The target is a ROK family protein from Nocardia: MTVLALEIGAAGFAASRVAAGIGTRDIRRIPVPADGVWDACRDLLLDVAGDDEITAVGIACPSPIDRSGGVVAPAGITQWHGGFGIVAAVRRLFPVAIVRMASDGLCLTLAE

The starting antibody Fv, with heavy (H:) and light (L:) chains each numbered sequentially, is: VH: EVQLVESGGVLVKPGGSLKLSCAASGFTFDRYLMSWVRQTPEKRLEWVATIRPDGGESYYTDDVKGRFTVSRDNARNNLFLQMSHLRSEDTGIYYCSRLRNSPVFDFWGRGTTLTVSS VL: DIQMTQSPTSLSVSVGETVTITCRISENDTDYLAWYQQKEGKSPQLLVYATSRLADGVPSRFSGSGSGTQYSLKINSLQSEDFGNYYCQHYSGLLFTFGGGTKVEIK

Computed backbone of the complex, before any changes:
């Protein structure tokens, strides 16, 4: 059972595997690229997932447009200003996982 | 070690019915999407059906809708394909396959051969 | 309806040559293309997923690339074990489509 955490922010994307008691170790980060923003985010998630079966993905973003619909438009990501369906995109990538936007977010950066 | 072993392929007349089986081992079966993919005599690959881990939803290529039903027994690690109203164009090797991230068919069985002929 | 055109249908090549196989998709709404190898008498095996990522154990002489409607599989310095059939695969909404296949055979 492997759970992923994805944090979307102005500085870019951060992702890690999450297990009980592990916290923020082994976080991978990328900046927001000029082009192919979803492609870069997808590759980050696949790198963190490896060959593991992913059963859940938690997504944190400070400014969702529609939390229940899983649509975000973060200020630092110009390609997504019209809204990006991040939950749908992640669900396509991991079709058996429960994908949710977290109310409080995962605080991946605070533990550093 | 992941293993997928298909069985039940035989010669059947057009209009007939047949149930294929796939025994799975070496992984947590009830956590994966499972699929049937067939290969025609002309060597083309055709996706047939996919079933979700809990068996709650199934997806079919248009050509087989209403004729084929995919099912699974998670207690026994078995995948099934119930086929009816078989046609000559259903002839081929039927593979059981596991899906994983991105998603892709990451393990394939050896296949079982179905021939639909008079 | 996604239409996929895989080309060429067959290749006759010598060991050491570079091979490129292409897959064209009728719609520009996919970001998940995979490639499979099938040796004679065997089941297909995954080579490339997510367009360009190699499956475990696949030699680095294989590479995938592409975006939008056009994708390629390249085999640098083909080896004798590389002869066989190659298929691309597209995914949309838990529906899967395979290319028509490319037979790579010894010249």
């Amino acid at each position: 059972m492997t759970v992923l955490a994805l944090e979307i922010g102005a500085a870019g994307f951060a992702a890690s595997r999450v297990a009980a008691g592990i916290g923020t170790r082994d976080i991978r980060r990328i900046p927001v690229p000029a082009d192919g923003v979803w492609d870069a985010c997808r590759d980050l998630l696949l790198d963190v997932a490896g060959d593991d079966e992913i059963t859940a993905v938690g997504i944190a973003c400070p400014s969702p447009i529609d939390r229940s619909g899983g649509v975000v438009a973060p200020a630092g990501i110009t390609q997504w200003h019209g809204g990006f369906g991040i939950v749908a995109a992640v669900r396509r990538l991991f079709p058996v996982a429960i994908v949710r936007m977290a109310s409080d977010g995962l605080c991946l950066t605070l533990a550093e | 070690e992941v293993q997928l072993v298909e069985s039940g392929g035989v010669l059947v007349k057009p209009g007939g019915s047949l149930k294929l089986s796939c025994a799975a081992s070496g992984f947590t079966f009830d956590r994966y999407l499972m699929s049937w993919v067939r290969q025609t005599p002309e060597k083309r690959l055709e996706w047939v059906a996919t079933i979700r881990p809990d068996g709650g939803e199934s997806y079919y290529t248009d050509d087989v809708k209403g004729r084929f039903t995919v099912s699974r027994d998670n207690a026994r690690n078995n995948l099934f394909l119930q086929m009816s109203h078989l046609r000559s164009e259903d002839t081929g090797i039927y593979y059981c396959s596991r899906l994983r991230n991105s998603p892709v068919f990451d393990f394939w069985g050896r296949g079982t051969t179905l021939t639909v002929s008079s | 309806d996604i239409q996929m055109t895989q080309s060429p249908t067959s290749l006759s090549v010598s060991v050491g040559e570079t091979v490129t196989i292409t897959c064209r998709i009728s719609e520009n709404d996919t970001d998940y293309l995979a490639w499979y190898q099938q040796k004679e008498g065997k089941s297909p095996q995954l080579l490339v997923y997510a367009t360009s990522r190699l499956a475990d154990g696949v030699p680095s002489r294989f590479s995938g690339s592409g975006s939008g409607t056009q994708y390629s599989l390249k085999i640098n310095s083909l080896q004798s074990e590389d002869f066989g059939n190659y298929y691309c695969q597209h995914y949309s909404g838990l529906l899967f489509t395979f290319g028509g296949g490319t037979k790579v055979e010894i010249k």

All structures and binding effects described here are computed predictions, not measurements.

Step 1 mutates H:tyrosine 32 to aspartate and L:aspartate 31 to arginine, and is far inferior by the score to the starting design, which remains the incumbent. Originally, H:Tyr32 rests against target Glu53 and L:Asp31 forms a salt bridge with target Arg92 (target residues carry no prefix). The variant cannot be placed reliably, but either new charge could repel the old partner.

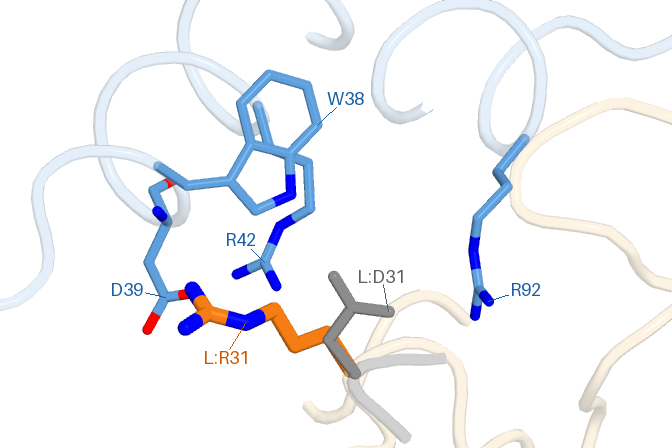
L:aspartate 31 to arginine is overlaid on the earlier pose near Asp39, Arg42 and Arg92, with the old side chain gray, the new one orange and target residues blue. Dashes in these pictures mark polar contacts in a single prediction; the discussion ignores those that don't recur across predictions.

Step 2, H:arginine 31 to asparagine with L:serine 92 to tyrosine, is about level with the incumbent and is not kept. H:31 only grazes the target either way, while L:Tyr92 adds packing against Arg92 without evident net benefit.

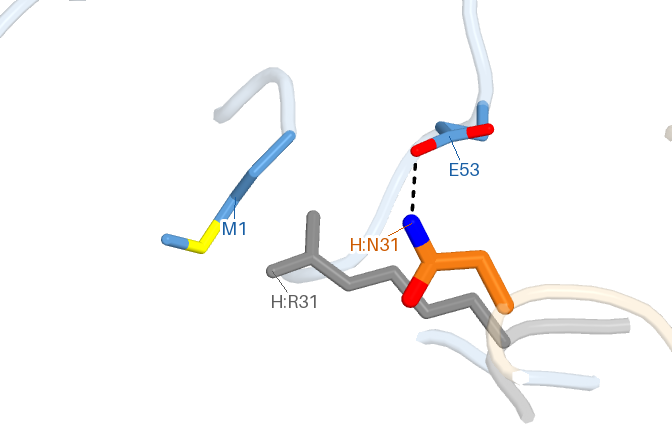
H:arginine 31 to asparagine is shown with target Met1 and Glu53.

Step 3 changes H:arginine 52 to methionine and L:arginine 53 to threonine, giving a far inferior score. Methionine cannot donate the arginine's hydrogen bond to the Pro95 backbone, and threonine cannot replace the salt bridge to Asp47. Either loss may matter, although the variant's pose is too uncertain to interpret.

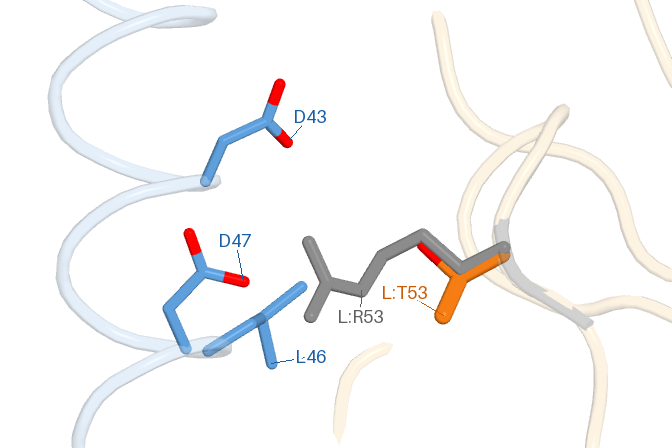
L:arginine 53 to threonine is overlaid on the earlier pose beside target Asp43, Leu46 and Asp47.

Step 4 combines H:serine 102 to alanine with L:serine 52 to aspartate; the result is superior by the score and becomes the incumbent. H:102 exchanges a backbone hydrogen bond with Leu93 for packing against it, which suits a methyl group. L:52, previously without a stable contact, now forms a salt bridge with Arg42 despite the nearby Asp39. Elsewhere, H:Tyr32 shifts from Glu53 to Asp51, which also pairs with H:Arg98. Neither mutation can be credited alone.

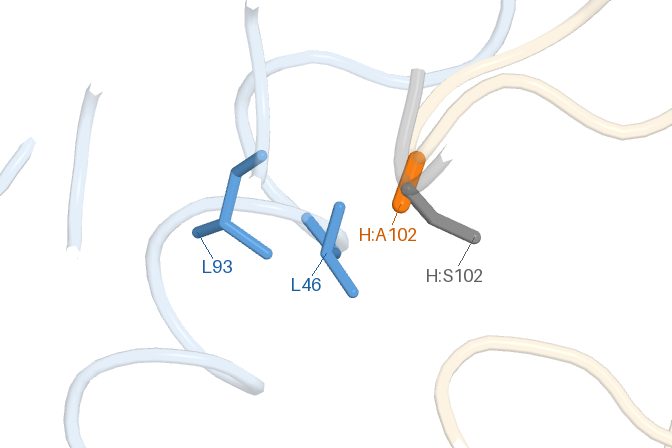
H:serine 102 to alanine is shown with target Leu46 and Leu93.

In step 5, H:arginine 100 to lysine and L:arginine 53 to glycine prove far inferior by the score. Lysine preserves the salt bridge to Asp51, although H:Arg98 loses its own. Glycine gives up packing on Leu46 and salt bridges to Asp43 and Asp47, so leaving this acidic helical patch unpaired is the likelier cause.

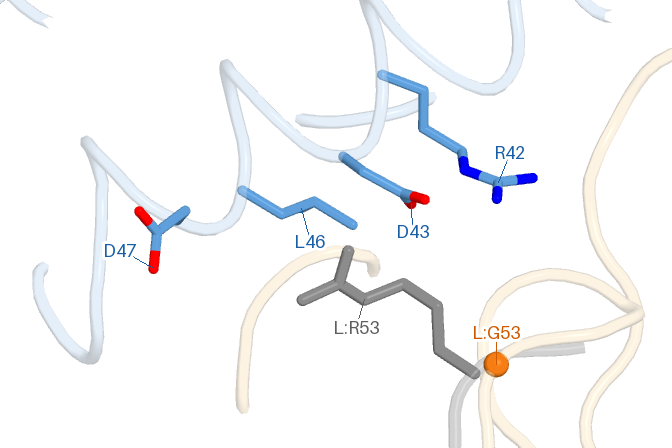
L:arginine 53 to glycine is shown with target Asp43, Leu46 and Asp47.

Step 6 introduces H:arginine 52 to glutamate and L:leucine 94 to tyrosine. By the score, the pair is far inferior. H:52 loses its salt bridge to Glu53 and its contact with Val96, while L:94 moves from Val96 to Pro95. Repulsion between the glutamates may contribute, as may the loss of the H:Tyr32 and H:Arg98 contacts with Asp51.

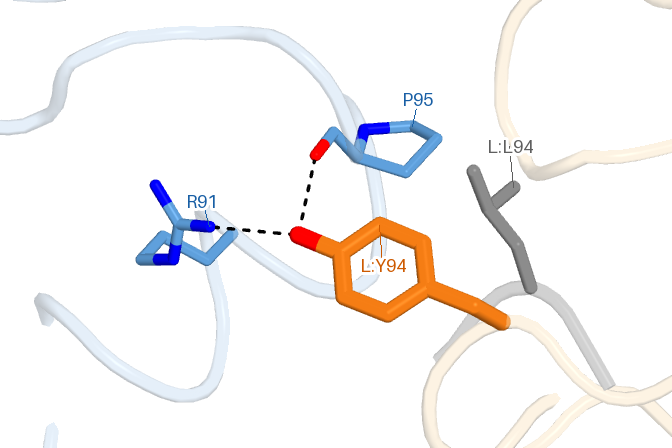
L:leucine 94 to tyrosine is shown near target Arg91 and Pro95, with the old binder overlaid on the new pose.

Step 7, H:arginine 100 to serine with L:alanine 50 to glycine, is also far inferior by the score. Serine forfeits the salt bridge to Asp51, glycine loses a backbone hydrogen bond to Arg42, and L:Tyr91 no longer bonds to the Arg92 backbone. The smaller residues plausibly loosen separate parts of the interface.

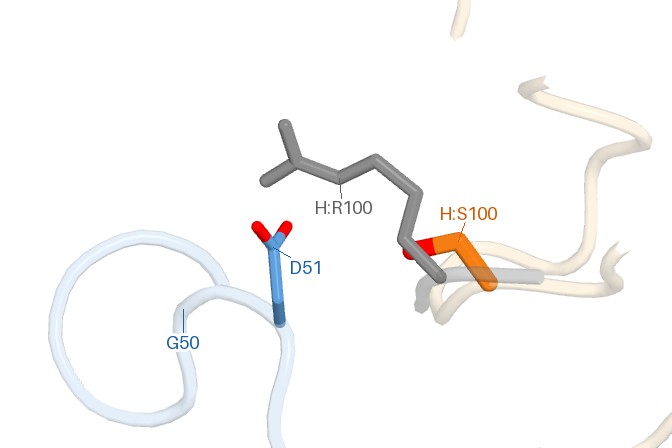
H:arginine 100 to serine is shown with target Gly50 and Asp51.

Step 8 mutates H:tyrosine 32 to histidine and L:aspartate 31 to serine. This design is superior by the score, and both mutations are carried forward. Histidine keeps the packing on Asp51 and adds a hydrogen bond to its backbone. H:Arg31 gains a backbone bond with Glu53, and H:Arg100 trades its Asp51 salt bridge for a bond to the Gly50 backbone. A closer fit to this acidic loop may outweigh the salt bridge to Arg92 that L:31 surrenders.

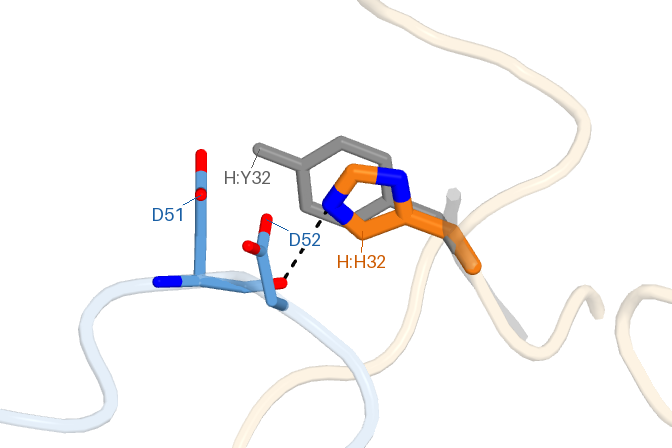
H:tyrosine 32 to histidine is shown with target Asp51 and Asp52.

Step 9 changes only L:tyrosine 91 to aspartate and is inferior by the score. The shorter side chain loses the hydrogen bond to the Arg92 backbone. Heavy-chain bonds to Asp51 and Glu53 also disappear, suggesting that the tyrosine helps to set the overall pose.

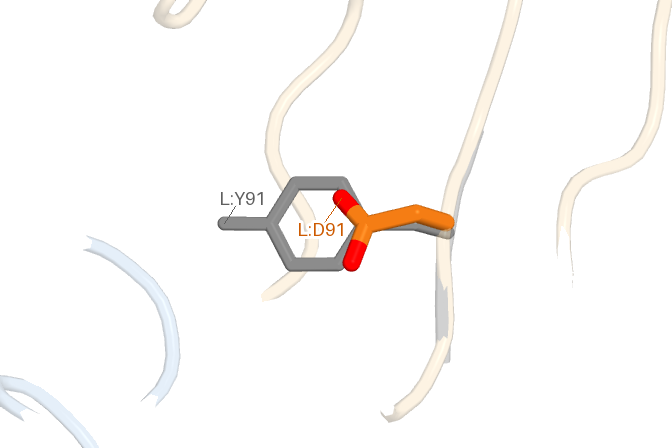
L:tyrosine 91 to aspartate is shown with the old binder overlaid on the new pose.

Step 10 pairs H:arginine 31 to valine with H:proline 103 to serine, and the score is far inferior. H:31 loses its salt bridge to Asp52 and its backbone bond with Glu53, while H:103 no longer packs against Pro95. Both polar and nonpolar contacts suffer, and their shares cannot be separated.

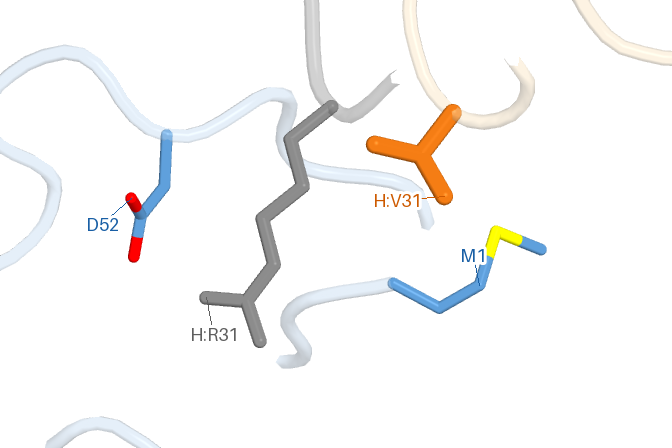
H:arginine 31 to valine is shown with target Met1 and Asp52.

In step 11, H:leucine 99 to valine and H:proline 103 to tyrosine yield a design inferior by the score. Valine loses only a marginal contact with Asp51, and tyrosine still lies against Pro95, so the contacts do not explain the result. Proline's rigidity may help to shape the binder loop.

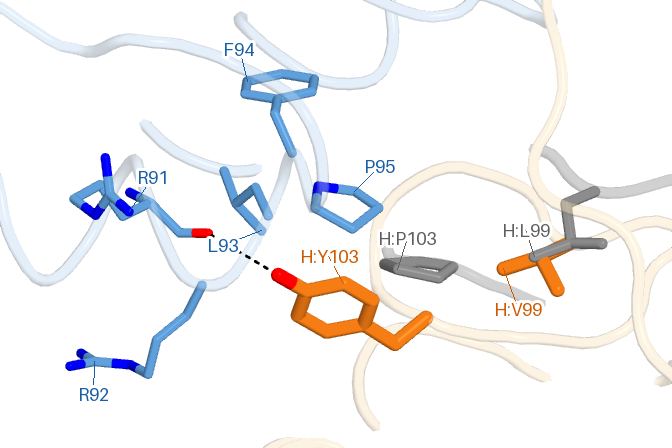
H:proline 103 to tyrosine and H:leucine 99 to valine are shown with target Arg91 through Pro95.

Step 12, H:leucine 33 to asparagine with H:proline 103 to valine, is far inferior by the score. Asparagine replaces packing on Glu53 with a hydrogen bond, and valine maintains contact with Pro95. However, H:Arg31 loses its bonds to Asp52 and Glu53, so the cost may arise indirectly.

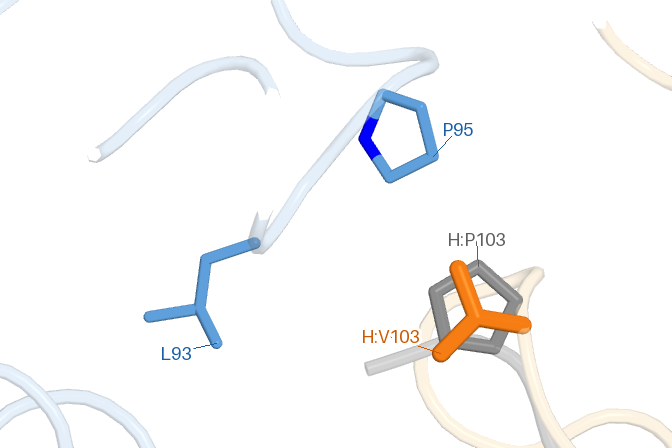
H:proline 103 to valine is shown with target Leu93 and Pro95.

Step 13 mutates H:arginine 52 to leucine and roughly ties with the incumbent, which stays. Packing on Val96 replaces the salt bridge to Glu53. A hydrophobic contact can apparently substitute for the charge here, which points toward L:53 as the larger problem in step 3.

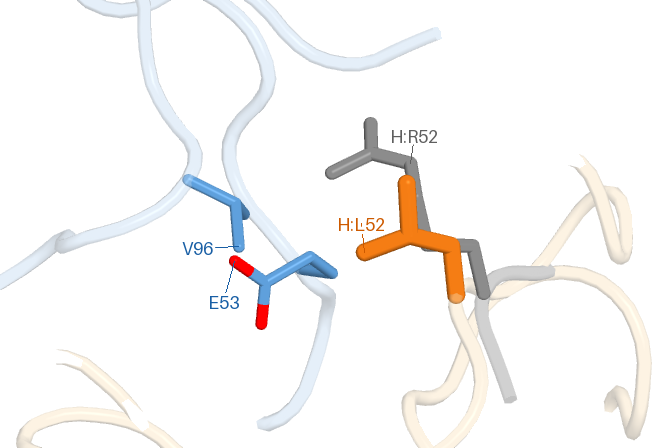
H:arginine 52 to leucine is shown with target Glu53 and Val96.

Step 14, L:threonine 30 to glycine, leaves the score essentially unchanged and is not adopted. Threonine's packing and backbone hydrogen bond with Arg92 dwindle to a glancing contact, implying that they contribute little.

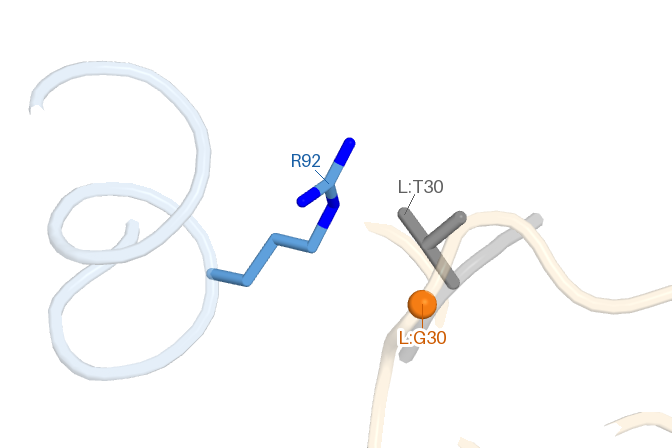
L:threonine 30 to glycine is shown with target Arg92.

Step 15 changes L:serine 31 to glutamine; the score is comparable, and serine is retained. The longer side chain lies against Arg92, which serine scarcely reaches, but extra contact here seems to add little.

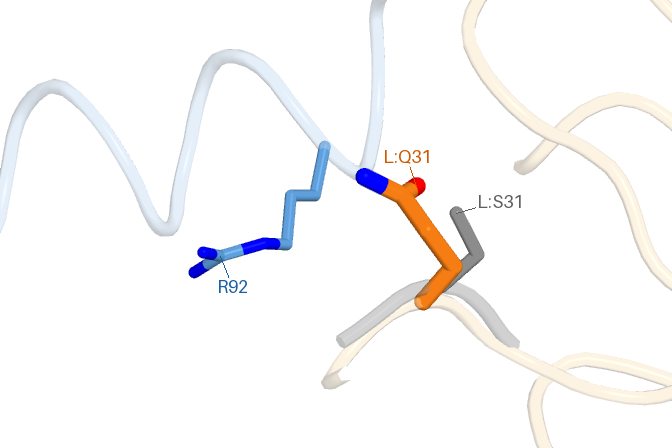
L:serine 31 to glutamine is shown with target Arg92.

In step 16, H:proline 53 to alanine is superior by the score and enters the incumbent. Alanine preserves the packing on Glu53 and adds a hydrogen bond to it from the binder backbone. Proline lacks an amide hydrogen, so supplying that donor probably explains the gain. Nearby, H:His32 adds a bond to Asp51 and H:Arg31 packs against Asp52.

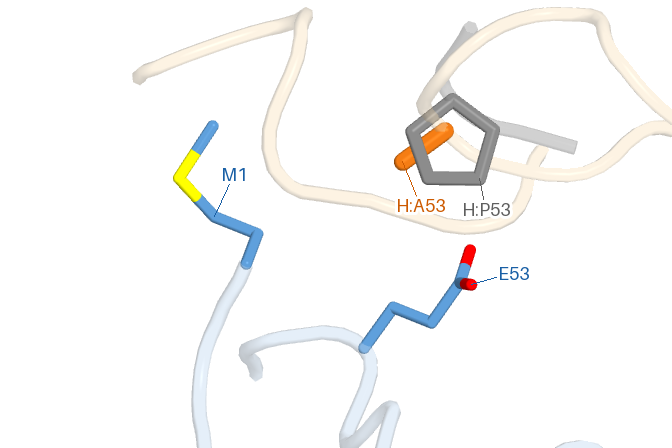
H:proline 53 to alanine is shown with target Met1 and Glu53.

Step 17 combines H:arginine 31 to asparagine with L:aspartate 29 to threonine, scores about the same and is not kept. Asparagine retains the backbone bond with Glu53 but loses the Asp52 contacts, perhaps offset by relief of repulsion from Arg17. L:29 loses only a faint contact with Arg92.

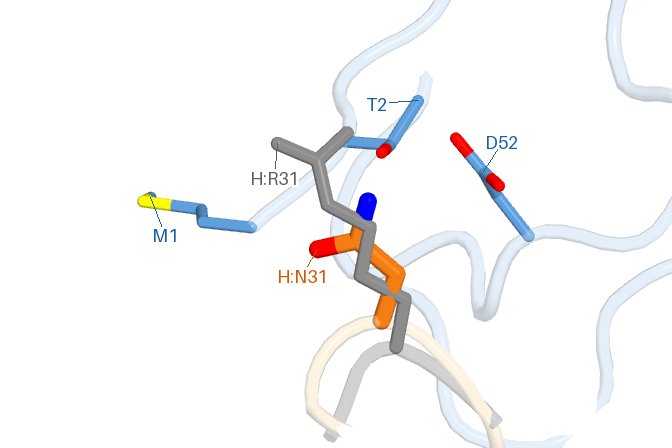
H:arginine 31 to asparagine is shown with target Met1, Thr2 and Asp52.

The best design is that of step 16, carrying H:His32, H:Ala53, H:Ala102, L:Ser31 and L:Asp52. It is far superior to the start by the score, and its interface is predicted with confidence. Its sequence is: VH: EVQLVESGGVLVKPGGSLKLSCAASGFTFDRHLMSWVRQTPEKRLEWVATIRADGGESYYTDDVKGRFTVSRDNARNNLFLQMSHLRSEDTGIYYCSRLRNAPVFDFWGRGTTLTVSS VL: DIQMTQSPTSLSVSVGETVTITCRISENDTSYLAWYQQKEGKSPQLLVYATDRLADGVPSRFSGSGSGTQYSLKINSLQSEDFGNYYCQHYSGLLFTFGGGTKVEIK

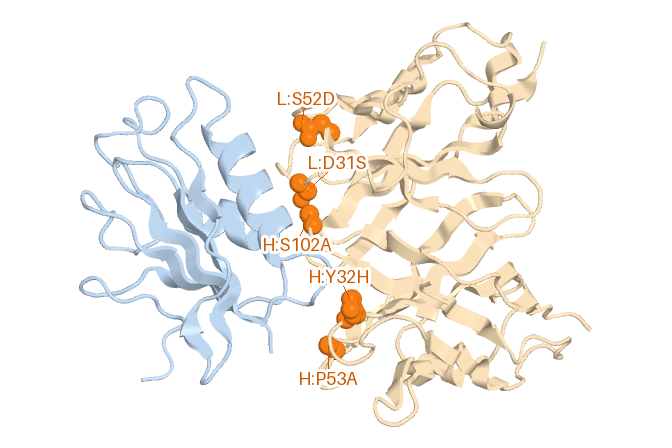
The final complex is shown with the target pale blue, the binder pale orange and side chains that differ from the start as orange spheres.

The predictions favor a binder that meets the target's Gly50 to Glu53 loop with hydrogen bonds and positive charge: histidine at H:32, a free backbone amide at H:53, a backbone bond from H:31, and arginines at H:98 and H:100. Along the neighboring helix, they favor complementary charges, with L:Arg53 facing Asp43 and Asp47 and L:Asp52 facing Arg42. The stretch from Arg92 to Pro95 appears suited to L:Tyr91 and to compact nonpolar residues, H:Ala102 and H:Pro103. Of these preferences, only H:Ala53 and L:Tyr91 are isolated by single mutations.

There is latitude at L:30 and L:31, and H:52 accepts arginine or leucine. The predictions disfavor designs that place acids at H:32 or H:52 near the acidic loop, put arginine at L:31 beside Arg92, shorten L:Arg53 or L:Tyr91, or replace H:Pro103.